Nanobody variants against a Sphingomonas DUF2993 protein

A tryptophan sits on a helix of the target, a DUF2993 domain-containing protein from Sphingomonas, in a site that also takes in a strand and a glutamate-bearing loop. The binder is a nanobody. All structures and binding changes here are computed by a model, and none is measured.

The target sequence, possibly one domain of the protein: MEGCVLRIVEASWVPWASVTFSGARHRLTLELDESIVAKAWLVALPELELPISGHLVADLQVTMVETADGVVCAGIEALTVEEC

The starting nanobody: QVQLVESGGGLVQAGDSLRLSCAASGLTDSIAAMGWFRQAPGREREFVASISWSGGTTYGTDSVKGRFAISRDNAKNTMYLQMNSLKPEDTAVYYCAALVRLTSTTYRTYWGQGTQVTVSS

Structure prediction before any mutation:
């Protein structure tokens, strides 16, 4: 059986800065084909390779998980710091 | 392009232990997580346990938590499920699954062929 697909369907970011550091706040929306595998793969969400080159991930949180009509949608926020 | 092969199933008595193995081959550097599922006759396949690349684990129900332990050996690309204190209701075909990165934004689930575990009283 070929399996369900997990994809990043939306990504945005806004810059942030303090006196000492600068970086970005990223918001990602992930879509998983339902259902049985969605719970299994949630453990991997904080570790997924994100398209955030040149930054270090300082914090990453799953902000929401919704299931509707055979699709699981998850929101992720990542706070990153510029490396140079 | 990832192949998964389960092994270690068999017939045991209630109270016994078994250790299942799932060997991954192919483009294994793209595996983000692996997991075990099971399907008993006449029932829907259900989630048993999963483990991320860094070792984070999740279990499907309270009935397996504490009796089953998932682990992995990244050097061998092999995942294990240690099943202790087996009960007749654990009888099922156990399937290995892997979450594999295809592109920067997409991942796919690959499945093994399954291994039978039968627990008699």
């Amino acid at each position: 059986m070929e399996g369900c697909v997990l994809r990043i369907v939306e990504a945005s970011w806004v810059p942030w800065a303090s006196v000492t550091f600068s970086g970005a706040r990223h918001r990602l929306t992930l879509e998983l084909d339902e259902s049985i595998v969605a719970k299994a793969w949630l453990v991997a969400l904080p570790e997924l390779e994100l398209p955030i080159s040149g930054h270090l991930v300082a914090d990453l949180q799953v902000t929401m998980v919704e299931t509707a009509d055979g699709v699981v949608c998850a929101g992720i926020e990542a706070l990153t710091v510029e490396e140079c | 392009q990832v192949q998964l092969v389960e092994s270690g199933g068999g017939l045991v008595q209630a109270g016994d232990s078994l250790r299942l193995s799932c060997a991954a081959s192919g483009l294994t550097d793209s595996i983000a997580a692996m997991g075990w599922f099971r399907q008993a006759p006449g029932r829907e396949r259900e989630f048993v346990a999963s483990i991320s690349w860094s070792g984070g684990t999740t279990y499907g129900t309270d009935s397996v938590k504490g009796r089953f332990a998932i682990s992995r050996d990244n050097a061998k690309n092999t995942m294990y499920l240690q099943m202790n204190s087996l009960k007749p209701e654990d009888t099922a075909v156990y399937y290995c699954a892997a979450l594999v990165r295809l592109t920067s934004t997409t991942y796919r689930t690959y499945w093994g062929q399954g291994t039978q575990v039968t627990v008699s009283s």

Numbering runs sequentially along each chain, without an antibody scheme. Initially, the binder's CDR3 pairs backbone to backbone with target C4, L6 and I8, while its L99 and T109 meet target W41. Each variant is made from the running best and compared with it.

1. Does the A32N, A33L, R108D variant weaken or strengthen the binder's association with the target? It is predicted to strengthen it, and becomes the running best. In CDR1, two alanines that hardly reached the target give way to longer side chains. N32 rests against target L48 and hydrogen-bonds to the E49 backbone, while L33 lies against target W41 and A44. CDR3 position 108 stays peripheral. Better filling of a hydrophobic patch plausibly helps, though no replacement is tested alone.

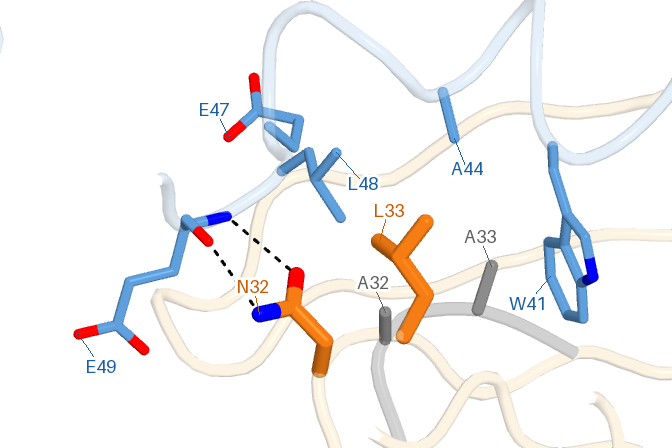
A33L and A32N near target W41, A44, L48 and E49, with old side chains gray, new ones orange and target residues blue. Each close-up shows one of several predicted models, with close polar atoms joined by dashes; the text counts only contacts that most of the models share.

2. What is the call on G35R: keep, cut or indifferent? Cut; predicted binding worsens sharply. The glycine, at the end of CDR1, only grazes target W41, and with arginine the model finds no reliable placement for the binder. There is probably no room here for a long, charged side chain.

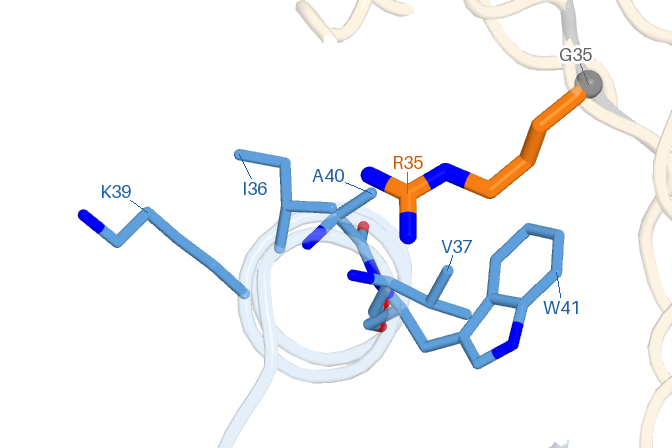
G35R laid onto the earlier design's pose, near target V37, A40 and W41.

3. Assume G55K is introduced. Is binding predicted to drop? No, it is predicted to rise, and K55 is carried forward. The CDR2 glycine had no consistent contact, and lysine only brushes target P46 and E47. Nearby, binder S52 gains a hydrogen bond to target E47 and binder Y59 meets target V43 and A44, although T58 and T109 each lose a contact. A resettled loop and positive charge near a glutamate may both contribute.

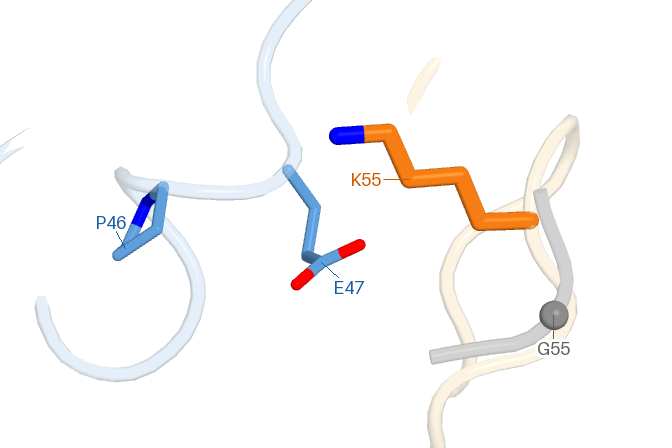
G55K beside target P46 and E47.

4. Does K55P weaken or strengthen the association? It weakens it greatly in the prediction. Proline still skims target E47, but binder S52 loses its hydrogen bond there, R101 its salt bridge to target E49, and Y107 its contact with target I8. Proline removes the charge and restricts the backbone, which may unsettle the binder beyond CDR2.

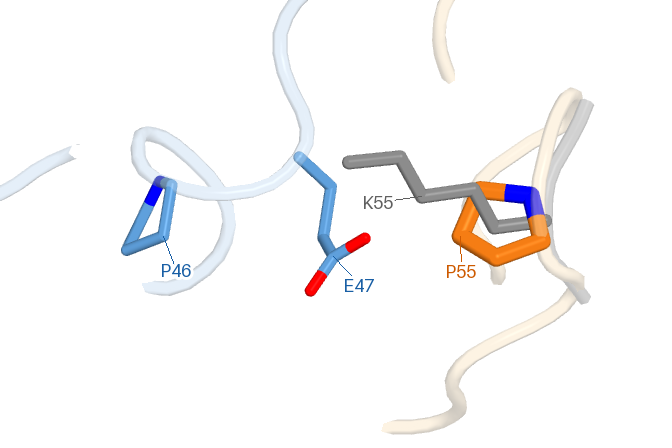
K55P beside target P46 and E47.

5. Is L99F one to keep, cut or shrug at? Cut; modelled binding is far worse. This CDR3 leucine lies against target W41, and phenylalanine leaves no dependable docking arrangement. Both are hydrophobic, so the likely difficulty is fitting a larger, rigid ring.

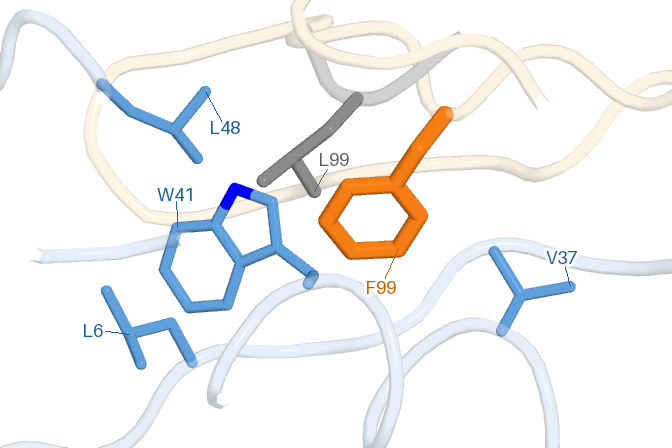
L99F among target L6, V37, W41 and L48.

6. Suppose S54R and T105W go in together. Should binding drop? No, the model has it rising, and both join the running best. In CDR2, R54 forms a salt bridge with target E49, where serine had no regular partner. In CDR3, W105 keeps threonine's backbone bond and contact with target I8 and extends to A11 and P51, while binder R101 leaves that proline. Charge pairing and wider nonpolar coverage could each help.

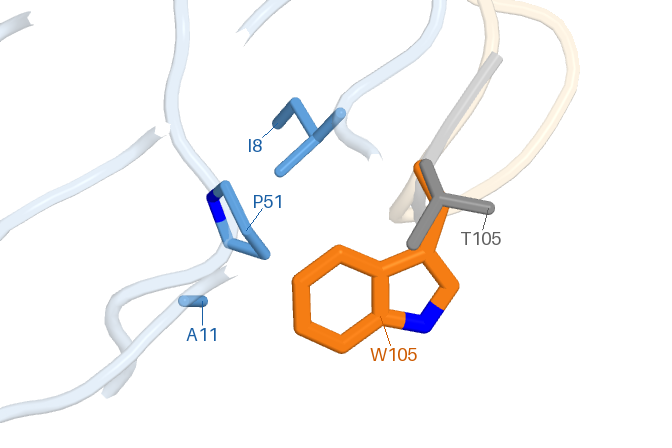
T105W with target I8, A11 and P51.

7. Is the association weaker or stronger with S52G, Y59F and S104R? Neither, by prediction, so the running best stands. The two CDR2 replacements remove hydroxyls that hydrogen-bonded to target E47, though F59 still covers target V43 and A44. In CDR3, R104 turns a marginal contact into packing and a hydrogen bond to the backbone of target P51. Either the changes offset each other or the lost bonds matter little.

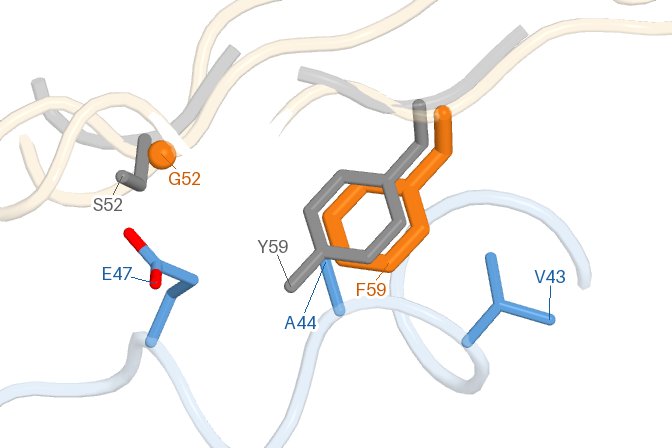
Y59F and S52G near target V43, A44 and E47.

8. Keep, cut or indifferent for S50T, Y59F and L102I? Indifferent; computed binding is about flat, and none is retained. Threonine's extra methyl accompanies new contacts with target A40 and W41, while CDR3 position 102 stays off the interface. Binder residues 52 and 59 again lose their hydrogen bonds to target E47, and binder K55 forms a salt bridge with it, possibly compensating.

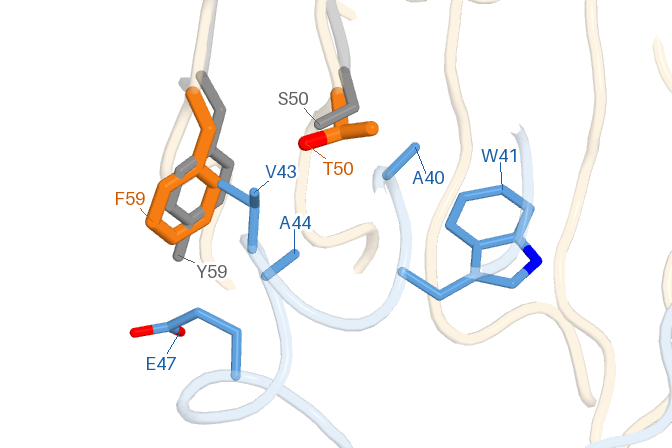
Y59F and S50T with target A40, W41, V43, A44 and E47.

9. With K55G and W105T, is binding predicted to fall? Yes, steeply. Both restore starting residues. T105 keeps its backbone bond to target I8 but no longer reaches A11 or P51. G55 loses touch with target E47, and binder Y59 leaves target V43 and A44. The result fits the earlier benefit of K55 and hints that W105 matters too, without separating them.

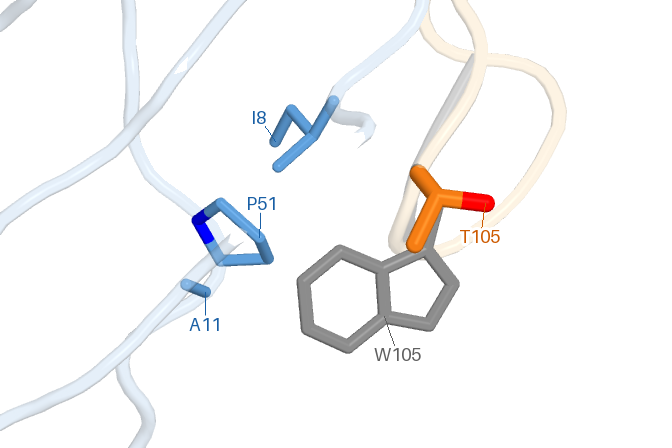
W105T with target I8, A11 and P51.

10. Does Y107F loosen or tighten the association? It is expected to loosen it, so tyrosine stays. This CDR3 ring keeps its contacts with target L6 and L48, but loses I8 and the hydrogen bond to the E49 backbone. Binder R101 also trades its salt bridge with target E49 for a backbone hydrogen bond. Since only a hydroxyl is removed, that group probably helps anchor CDR3 to the target loop.

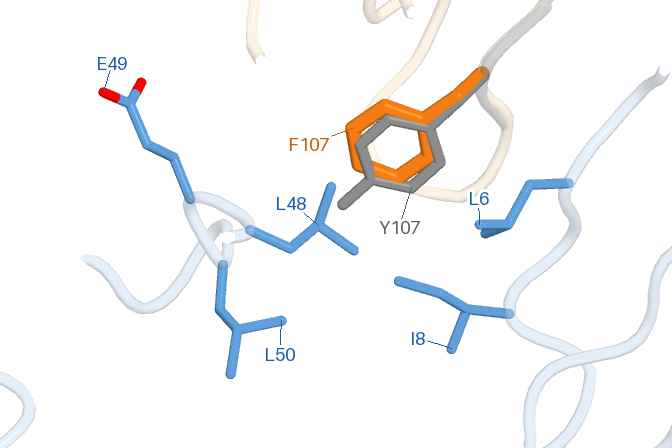
Y107F among target L6, I8, L48, E49 and L50.

11. What about R101S, S104N and Y107F: keep, cut or indifferent? Cut; predicted binding suffers badly. The binder shifts position, with F107 pairing with target C4 instead of L6. S101 meets target W41 in place of arginine's salt bridge to E49, and N104 makes only a glancing contact. Losing two polar links to target E49 may let CDR3 slip along the strand.

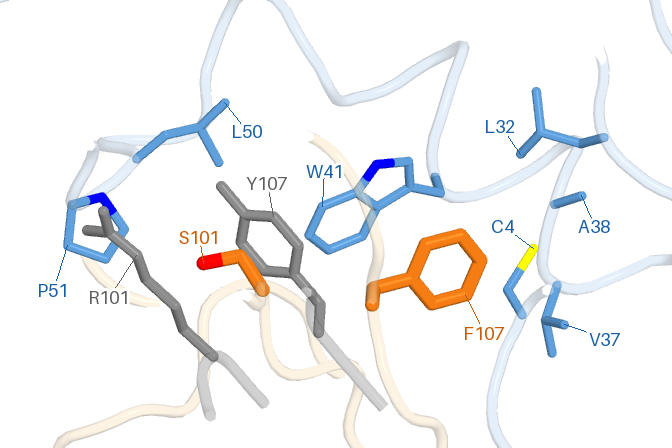
Y107F and R101S near target C4, V37, A38 and W41, with the old binder laid onto the new pose.

12. Assume L33I, T57A and L99S are introduced. Does modelled binding drop? Yes, by a wide margin, and no trustworthy complex emerges. Both binder leucines lay against target W41, whereas T57 in CDR2 scarcely reached target E47. Isoleucine branches closer to the backbone and serine is small and polar, so poorer enclosure of the tryptophan is a reasonable guess.

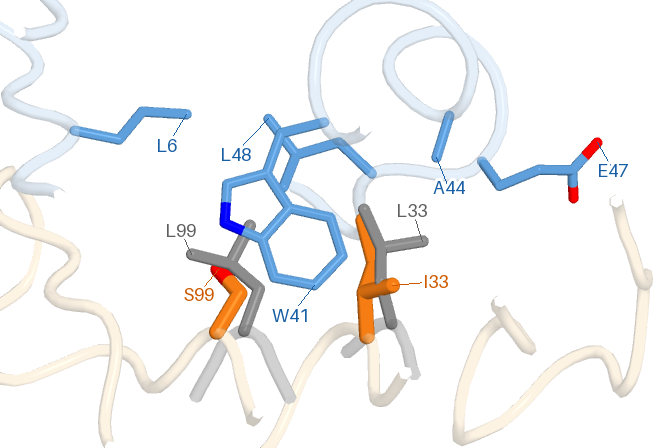
L33I and L99S near target W41, A44 and L48.

13. Do Y59F, L102I and S104R weaken or strengthen the association? They do neither in the model, and are left behind. F59 keeps tyrosine's contacts with target V43, A44 and E47, minus the hydrogen bond. I102 has no lasting contact, and R104 leans on target P51. Binder R101 loses its salt bridge to target E49, suggesting that this bridge is not essential in itself.

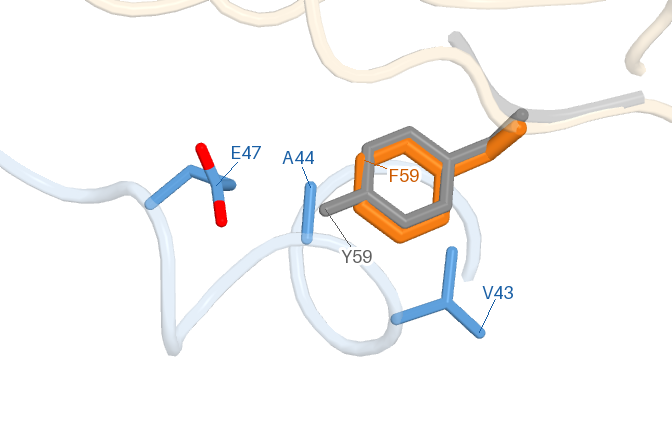
Y59F against target V43, A44 and E47.

14. Should D108R with T109I be kept, cut or met with indifference? Cut; computed binding is much poorer. R108 gains a salt bridge with target E2, where aspartate only skirted the strand. I109 still pairs with target C4, but lacks the hydroxyl that hydrogen-bonded to target W41 and the C4 backbone. Binder N32 and L33 also lose target L48. The threonine's bonds may outweigh the new bridge, though reversing the charge at 108 could also hurt.

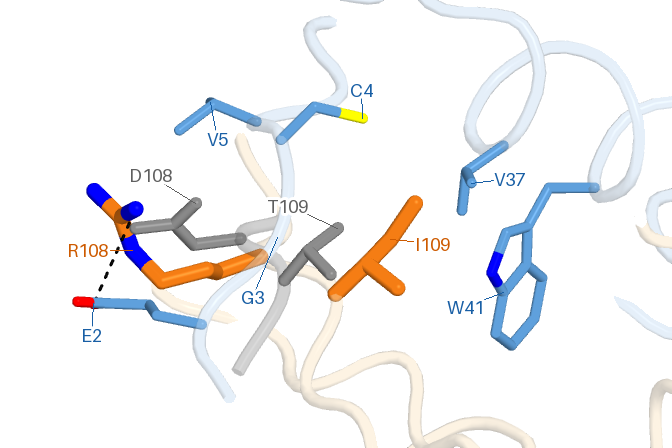
T109I and D108R near target E2, C4 and W41.

15. If N32L, Y107F and D108Y are introduced, is a drop predicted? Yes, a large one. L32 keeps contact with target L48, but neither it nor F107 supplies the former hydrogen bond to the target's E49 backbone. Binder R101 also loses its salt bridge there. Y108 gains contacts with target G3 and V5, apparently too little to offset the loosened hold on the loop.

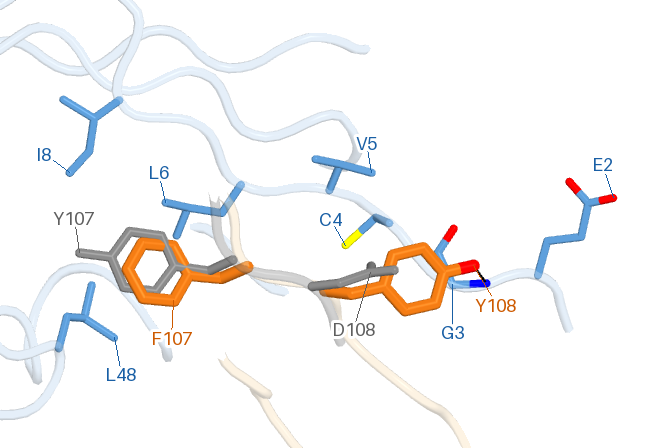
Y107F and D108Y near target G3, V5, L6, I8 and L48.

16. Does S52G with Y59F weaken or strengthen the association? Predicted binding stays about level, so the running best is unchanged. Both hydrogen bonds to target E47 disappear, while binder L33 and K55 move against it and F59 still covers target V43 and A44. The two hydroxyls appear dispensable even without R104.

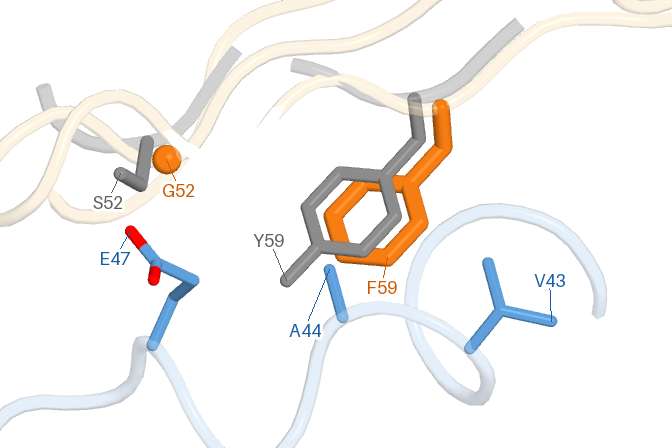
Y59F and S52G beside target V43, A44 and E47.

The best design overall is variant 6, carrying A32N, A33L, S54R, G55K, T105W and R108D. Its modelled interface is confident, and it is predicted to bind far better than the start.

Its sequence: QVQLVESGGGLVQAGDSLRLSCAASGLTDSINLMGWFRQAPGREREFVASISWRKGTTYGTDSVKGRFAISRDNAKNTMYLQMNSLKPEDTAVYYCAALVRLTSWTYDTYWGQGTQVTVSS

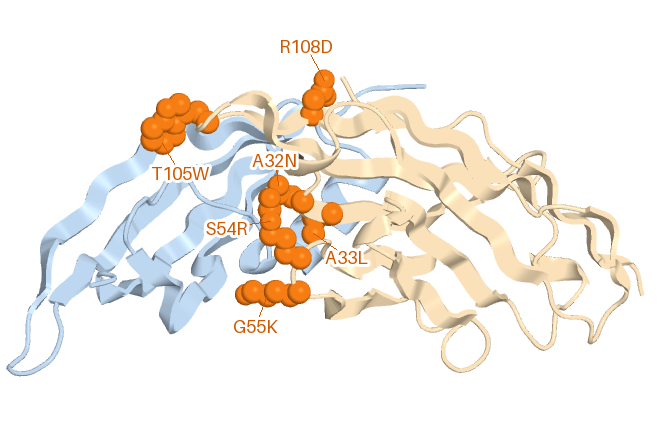
The final complex, with the target pale blue, the binder pale orange and side chains that differ from the start as orange spheres.

The predictions favor a close hydrophobic fit around target W41, from binder L33 and L99, with a hydrogen bond from T109. Binder framework residues F37, F47 and W111 cover the neighboring helix surface, though they are never varied. Along the target strand, the predictions favor backbone pairing through binder positions 105, 107 and 109, with a broad ring at 105 reaching target A11 and P51.

Near target E47 and E49, the favored binder has positive side chains at 54 and 55, and hydrogen-bonding groups at 32 and 107 for the E49 backbone. Of these, only K55 and Y107 are tested singly. Binder positions 52, 59, 102 and 104 tolerate some change. The predictions argue against arginine at 35, phenylalanine at 99, proline at 55 and removing the hydroxyl at 107, and less directly against removing it at 109.